# Nanobody variants against a bacterial lactoylglutathione lyase

The target was lactoylglutathione lyase from Pseudomonadota, an enzyme of methylglyoxal detoxification. The sequence used may represent a single domain.

Target sequence: METNSDKPRVLSYGHALFMVEDLEKSVKFYTEKLGFVVRPAKPLADGRTFAAFEQGIALVAGRKPDHRQIDHVAFEVNDVRAMRDRLKKDGVPFFTDLHDGPYGLTIYIADLDGLKVELYQPGLKAEAASI

Starting nanobody: EVQVVESGGGLVQPGGSLRLSCAASGFSFSEVDVVIAWYRQAPGNQHERVAIIFLNGRTKYRDSVKGRFTISRDNAKNTGYLQMNSLKSEDTAVYYCATSVLIKGPSSPLFEYWGQGTQVTVSS

The two are predicted to dock like this:
Amino acid sequence: METNSDKPRVLSYGHALFMVEDLEKSVKFYTEKLGFVVRPAKPLADGRTFAAFEQGIALVAGRKPDHRQIDHVAFEVNDVRAMRDRLKKDGVPFFTDLHDGPYGLTIYIADLDGLKVELYQPGLKAEAASI
Amino acid sequence: EVQVVESGGGLVQPGGSLRLSCAASGFSFSEVDVVIAWYRQAPGNQHERVAIIFLNGRTKYRDSVKGRFTISRDNAKNTGYLQMNSLKSEDTAVYYCATSVLIKGPSSPLFEYWGQGTQVTVSS
């Protein structure tokens, strides 16, 4: 019999990614008005710039006024492979399978309302292809 | 550069059919994880999702279009589709293709790319 300590579960909040109209203006708002601390910029694979804050928010440009404001939320889990297997068995829809993300081994799923939920486990990588 | 372009909209009578296409460039459906969704927006309303096809091929439809709309994809053509049958006046909207794409790199984040939309008008 499984116990709660043996089951895959969310451990902690990671971050939320917000879509904004003007990245530079929004970064100034969060740093100057709210005192947020910017993490070093990372290049995106498609060349876009995003901003991440130590306070657990990240921003990406391109939001139009009638579009949604939140792209996804992210959480650290204790065992992302076991979580992935359980969620597949339960019929949860996936945006991705297991892959190397910026915070560890990662999946993206959809909640009941279609919100992207990122689940990751630090310290792991996707397996290399076997010969 | 990444682009998503919708096509296939137009004017159609109630009960008619249209097939929308969502052509992607700058990435390959065969090489990366891609989830395709179709949204629509009528004037004065927020965007609403009408269909989505997930990585494992599972689909979900808005109740008002279930049984009439079919989402599909052709990875060889780098294109997603929305077949719309038995169209009703309430289906009149601008239709957008949105792709959620896992771009390979040192930090492999999931991004969403939207097209500019294609107008669908259902009118007698």
């Amino acid at each position: 019999m499984e116990t709660n300590s043996d089951k895959p579960r969310v451990l902690s909040y990671g971050h939320a990614l917000f879509m904004v109209e003007d990245l530079e203006k929004s970064v100034k708002f969060y740093t100057e008005k709210l005192g947020f601390v910017v993490r070093p910029a990372k290049p995106l694979a498609d060349g876009r710039t995003f901003a991440a804050f130590e306070q657990g928010i990240a921003l990406v440009a391109g939001r139009k006024p009638d579009h949604r404001q939140i792209d996804h939320v992210a959480f650290e889990v204790n065992d992302v492979r076991a979580m992935r297997d359980r969620l597949k068995k339960d019929g949860v829809p996936f945006f991705t399978d297991l892959h190397d993300g910026p915070y560890g081994l990662t999946i993206y799923i959809a909640d009941l309302d279609g919100l992207k939920v990122e689940l990751y486990q630090p310290g792991l990588k996707a397996e290399a292809a076997s010969i | 550069e990444v682009q998503v372009v919708e096509s296939g909209g137009g004017l159609v009578q109630p009960g008619g059919s249209l097939r929308l296409s969502c052509a992607a460039s700058g990435f390959s459906f065969s090489e990366v994880d891609v989830v395709i969704a179709w949204y629509r927006q009528a004037p004065g309303n927020q965007h609403e999702r009408v269909a989505i096809i997930f990585l494992n091929g599972r689909t979900k439809y808005r109740d008002s279009v279930k049984g009439r709309f079919t989402i599909s994809r052709d990875n060889a053509k780098n294109t997603g589709y929305l077949q719309m049958n038995s169209l009703k006046s309430e289906d009149t909207a601008v239709y957008y293709c949105a792709t959620s794409v896992l771009i390979k790199g040192p930090s492999s984040p999931l991004f969403e790319y939207w097209g500019q939309g294609t107008q669908v008008t259902v009118s007698s």

Residues were numbered sequentially along each chain, without an antibody numbering scheme. The site consisted mainly of three target loop segments, P43 to D46, D66 to R68 and G91 to P102, together with strand residues including Y108, A110 and K116. All structures and binding outcomes here came from computed models of the interface, not from measurement.

In the starting model, the binder's CDR1 and CDR2 lay along target G91 to D97, CDR3 reached all three segments, and framework residues met target D66 and H67. Each mutant was made from, and compared with, the best design so far, called the template.

## 1. V35->W

The CDR1 edit V35->W was predicted to impair binding. In the template, this valine rested against the ring of target F95. The much larger tryptophan may have crowded that ring, although the mutant could not be placed reliably enough to confirm a clash. The template kept V35.

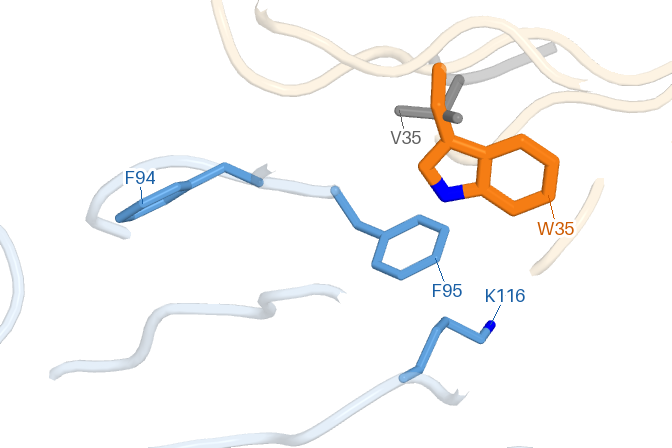
Binder edit V35->W, with the old side chain in gray, the new one in orange, and target F94, F95 and K116 in blue. In every panel, a dashed line is a polar contact in that particular model; the text counts only contacts that most of the models share.

## 2. E112->Q

With E112->Q in CDR3, predicted affinity fell sharply. Binder E112 had formed salt bridges with target R68 and K116, while lying near the like-charged target D71. Glutamine has nearly the same shape but no charge, so losing the bridges probably cost much more than was gained by relieving that repulsion. The mutant's own contacts were uncertain, and the edit was dropped.

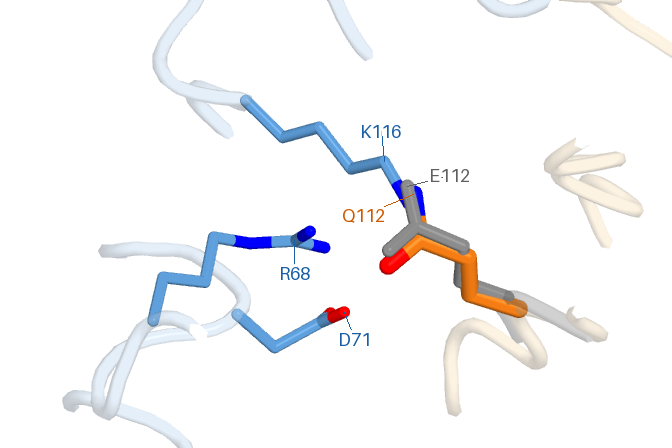
Binder edit E112->Q, overlaid on the template's pose, with target R68, D71 and K116.

## 3. S108->M and L110->Q

Together, the CDR3 edits S108->M and L110->Q had a strongly negative predicted effect. Binder S108 had only grazed target H99 to P102, whereas binder L110 sat among target F95, T96, Y108 and K116. A polar amide in that partly aromatic patch was a plausible cause, but the edits were not separated and no dependable model of the complex emerged. Neither was kept.

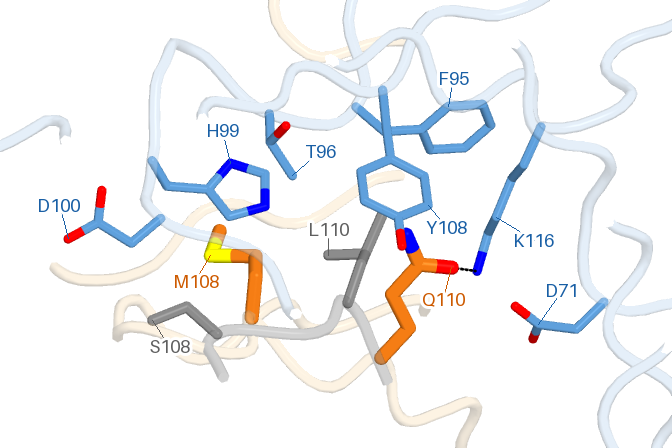
Binder edits L110->Q and S108->M, with target D71, F95, T96, H99, D100, Y108 and K116.

## 4. I103->L, E112->T and Y113->N

Predicted affinity was far lower after I103->L, E112->T and Y113->N, all in CDR3. Binder I103 and Y113 had made only marginal contact with target D46. Threonine, like glutamine, could not replace the salt bridges of binder E112, making that edit the likeliest explanation. The other two may have contributed, since the bound arrangement remained unresolved. The template was unchanged.

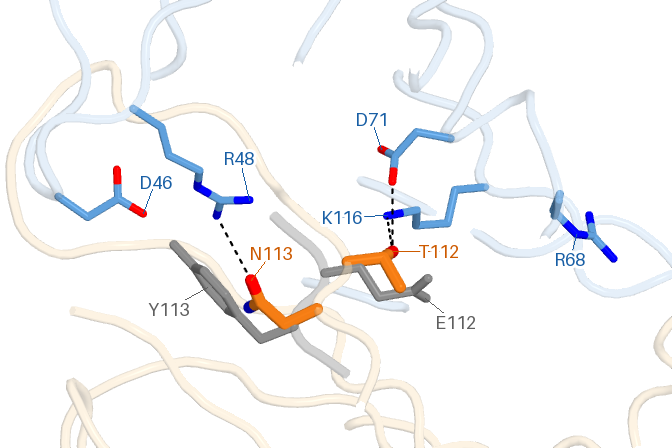
Binder edits E112->T and Y113->N, with target D46, R48, R68, D71 and K116.

## 5. D33->R

The predicted effect of D33->R in CDR1 was negative. Binder D33 had lain against target T96 and hydrogen-bonded to the backbone of target D97. A short carboxylate can accept a bond from a backbone amide, a role that the long, hydrogen-donating arginine probably could not fill. The arginine's position was not established, and the aspartate stayed.

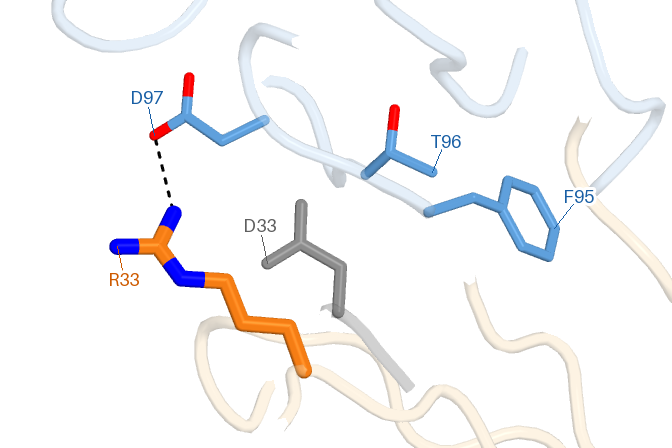
Binder edit D33->R, with target F95, T96 and D97.

## 6. S108->Y, F111->I and E112->R

Combining S108->Y, F111->I and E112->R in CDR3 was predicted to impair binding. Binder S108 had been peripheral, while binder F111 had leaned on target L44 and R48. Reversing the charge that faced target R68 and K116 was presumably unfavorable. Yet the loss was smaller than with E112->Q alone, a difference left unexplained without a trustworthy model. This mutant was set aside.

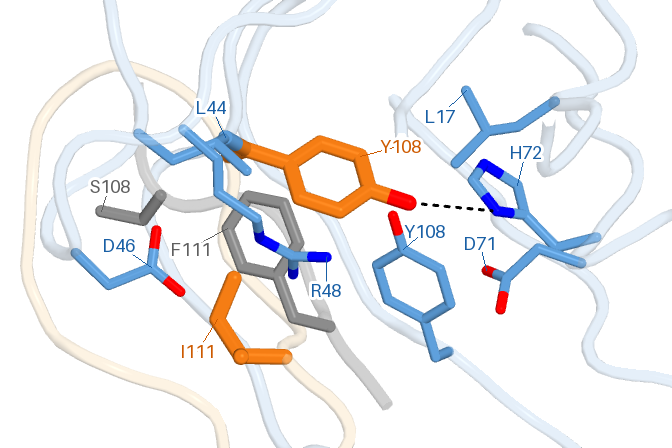
Binder edits S108->Y and F111->I, with target L17, L44, D46, R48, D71, H72 and Y108.

## 7. V35->I, I103->Y and K104->W

When V35->I in CDR1 accompanied I103->Y and K104->W in CDR3, predicted affinity fell steeply. Binder V35 had contacted target F95, while binder I103 and K104 merely brushed target D46 and A45, respectively. Added bulk beside target F95, or two aromatic rings reshaping CDR3, might have been responsible, but the mutant's placement was too uncertain to tell. All three edits were discarded.

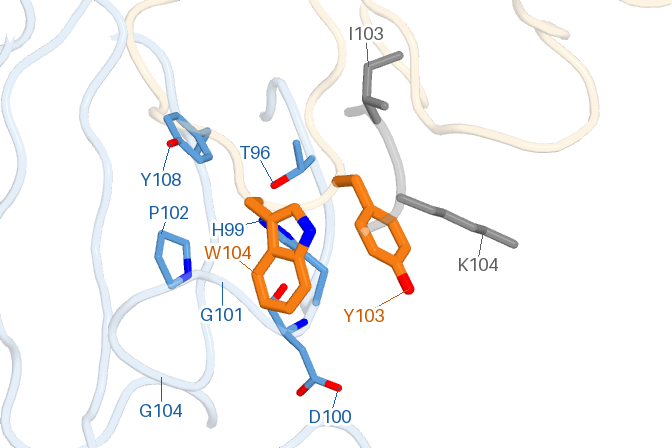
Binder edits K104->W and I103->Y, overlaid on the template's pose, with target T96, H99, D100, G101, P102, G104 and Y108.

## 8. I103->L, S108->E and L110->F

The CDR3 edits I103->L, S108->E and L110->F were predicted to impair binding severely. Of the three original residues, only binder L110 had been closely packed against the target. A rigid ring may have fitted its space poorly, and the new glutamate may have been repelled by target D100. No reliable complex was available to test either idea, and the starting design remained the template.

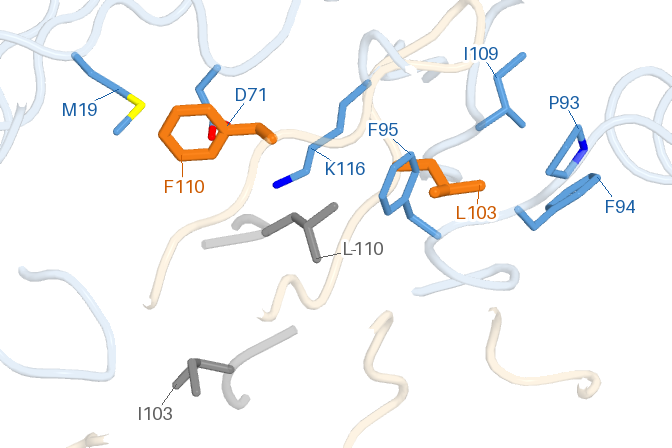
Binder edits L110->F and I103->L, overlaid on the template's pose, with target M19, D71, P93, F94, F95, I109 and K116.

## 9. L55->I and R58->K

With L55->I and R58->K in CDR2, predicted affinity rose. Binder I55 preserved the backbone-to-backbone hydrogen bond with target F94 and the packing along F94 to T96, and also reached target D97. Binder K58 lost the arginine's hydrogen bond to the target G91 backbone but lay against both G91 and P93. Nearby, binder F54 gained contact with target F94.

Broader packing along this loop appeared to outweigh the lost bond, although neither edit could be credited alone. Both entered the template.

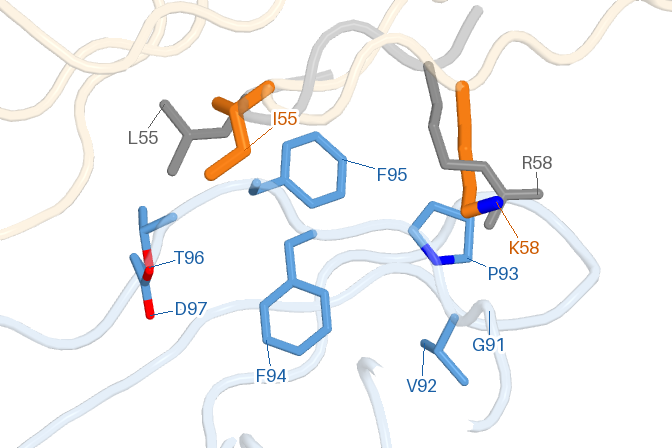
Binder edits L55->I and R58->K, with target G91 through D97.

## 10. V35->A and S107->T

Predicted affinity was lower for the mutant carrying V35->A in CDR1 and S107->T in CDR3. The alanine still met target F95. Binder S107 had skimmed target D100 to P102, and the threonine made similarly faint contact with target K42, P43 and P102. These small differences did not clearly explain the loss, and the pair was not carried forward.

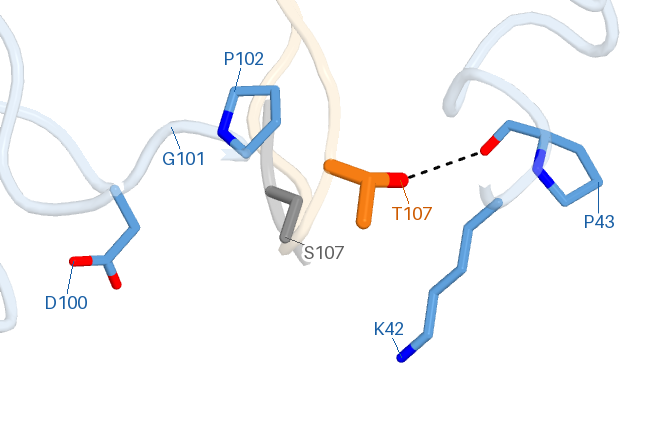
Binder edit S107->T, with target K42, P43, D100, G101 and P102.

## 11. K60->I

The CDR2 edit K60->I was predicted to improve binding. The lysine had hydrogen-bonded to the backbone of target D111 and L112, whereas isoleucine only lightly touched those residues and target G114.

Elsewhere, binder R49 gained a hydrogen bond to the target D113 backbone, and binder N56 settled against target F94 and bonded to its backbone. Hydrogen bonds from binder H47 to target D66 and from binder S100 to target K116 disappeared, as did the close approach of binder E112 to target D71. The benefit therefore seemed to come from a wider adjustment of the interface. The template acquired I60.

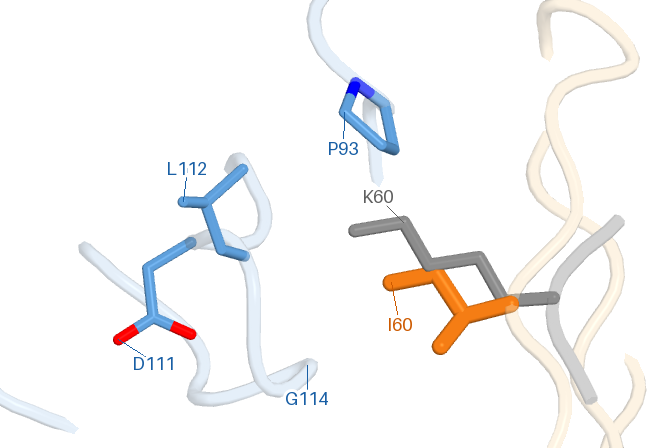
Binder edit K60->I, with target P93, D111, L112 and G114.

## 12. F111->I

On its own, F111->I in CDR3 had a positive predicted effect. In this template the phenylalanine rested on target D46, and isoleucine did the same, so the contacts offered no explanation. The edit had also been part of mutant 6, where its companions or the earlier template may have masked any benefit. It was retained.

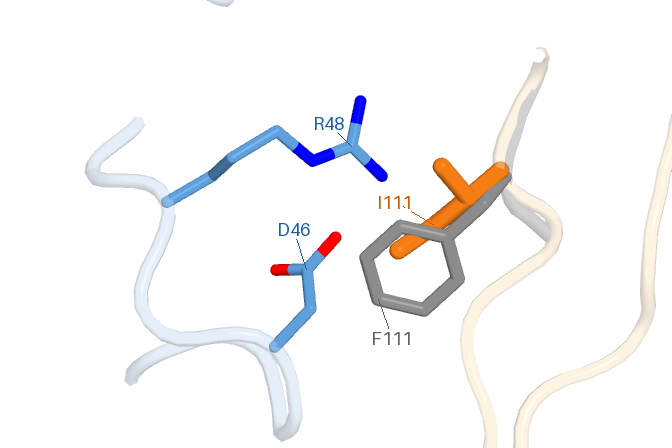
Binder edit F111->I, with target D46 and R48.

## 13. V35->A, S107->I and P109->E

After V35->A in CDR1 and S107->I and P109->E in CDR3, predicted affinity was higher. Binder A35 maintained contact with target F95. Where binder S107 had hardly reached target A45 and P102, isoleucine packed against target G101 and P102, whose proline ring suits a nonpolar partner. Binder E109 kept its predecessor's contact with target A45, hydrogen-bonded to that residue's backbone and extended to target L44.

Binder S100 and S108 also gained packing against target F95 and H99, respectively, and binder E112 recovered a salt bridge to target K116 that had lapsed. Because V35->A was shared with mutant 10, the CDR3 edits were the likelier source of the gain, though none was isolated. All three were carried forward.

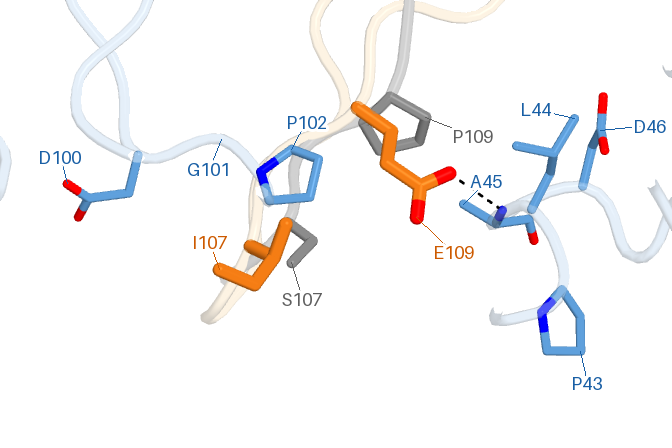
Binder edits S107->I and P109->E, with target P43 through D46 and D100 through P102.

## 14. S100->D, I107->T and S108->Y

The CDR3 edits S100->D, I107->T and S108->Y left predicted affinity essentially unchanged. The new aspartate stayed against target F95 and formed a salt bridge with target K116, but binder E112 lost its own bridge to that lysine and again approached target D71. One acid may simply have displaced the other.

The threonine preserved contact with target G101 and P102. The tyrosine kept the serine's contact with target H99 and its backbone hydrogen bond to target D100, adding packing on the latter. The template was left as it was.

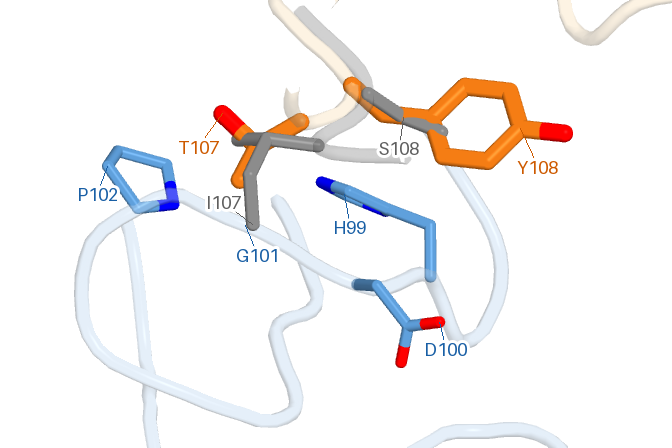
Binder edits S108->Y and I107->T, with target H99 through P102.

## 15. L110->F

Predicted affinity fell with the single CDR3 edit L110->F. Phenylalanine touched the same target residues as leucine, namely F95, T96, Y108 and K116, but binder S100 lost its contact with target F95. The larger ring may have disturbed neighboring packing without finding a new partner. Leucine was kept.

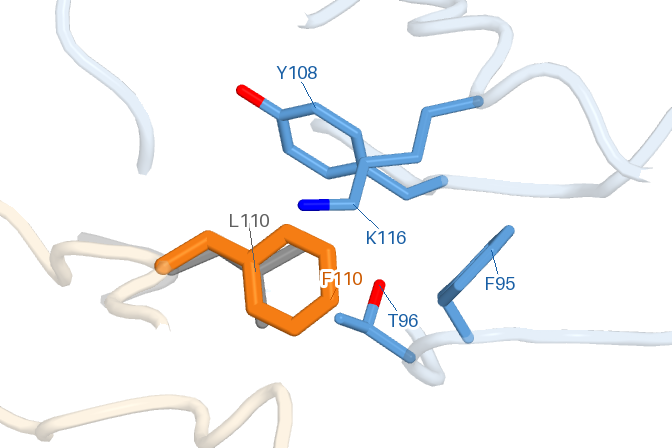
Binder edit L110->F, with target F95, T96, Y108 and K116.

## Final design and target preferences

Mutant 13 was the best design overall, with a confidently modelled interface and far higher predicted affinity than the start. It carried V35->A, L55->I, R58->K, K60->I, S107->I, P109->E and F111->I.

Final nanobody: EVQVVESGGGLVQPGGSLRLSCAASGFSFSEVDVAIAWYRQAPGNQHERVAIIFINGKTIYRDSVKGRFTISRDNAKNTGYLQMNSLKSEDTAVYYCATSVLIKGPISELIEYWGQGTQVTVSS

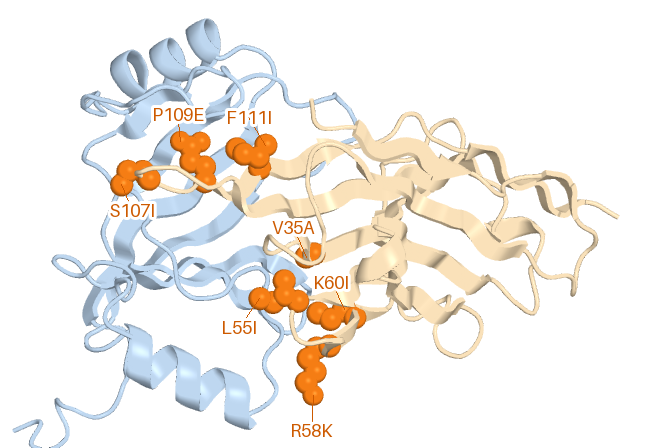
The whole final complex, with the target in pale blue, the binder in pale orange and side chains that differ from the start as orange spheres.

The predictions favored a largely nonpolar cradle for target F95, formed by binder A35, I52, F54, I55, S100 and L110. Around it, binder D33, I55 and N56 hydrogen-bonded to the backbone of the same target loop. An acidic side chain was favored at binder position 112, opposite target R68 and K116. Isoleucine was preferred at binder positions 60 and 111, while support for binder I55 with K58, and for A35 with I107 and E109, came only from combinations.

The predictions argued against neutralizing binder E112, placing arginine at binder position 33, or introducing aromatic rings at binder positions 35 and 110. Glutamine at binder position 110 and aromatics at 103 and 104 were also disfavored, though only alongside other edits, and a mutant with a second acid near target K116 brought no net gain. Overall, the models favored compact side chains beside target F95, close packing along the target loops, and one well-placed negative charge facing the basic pair.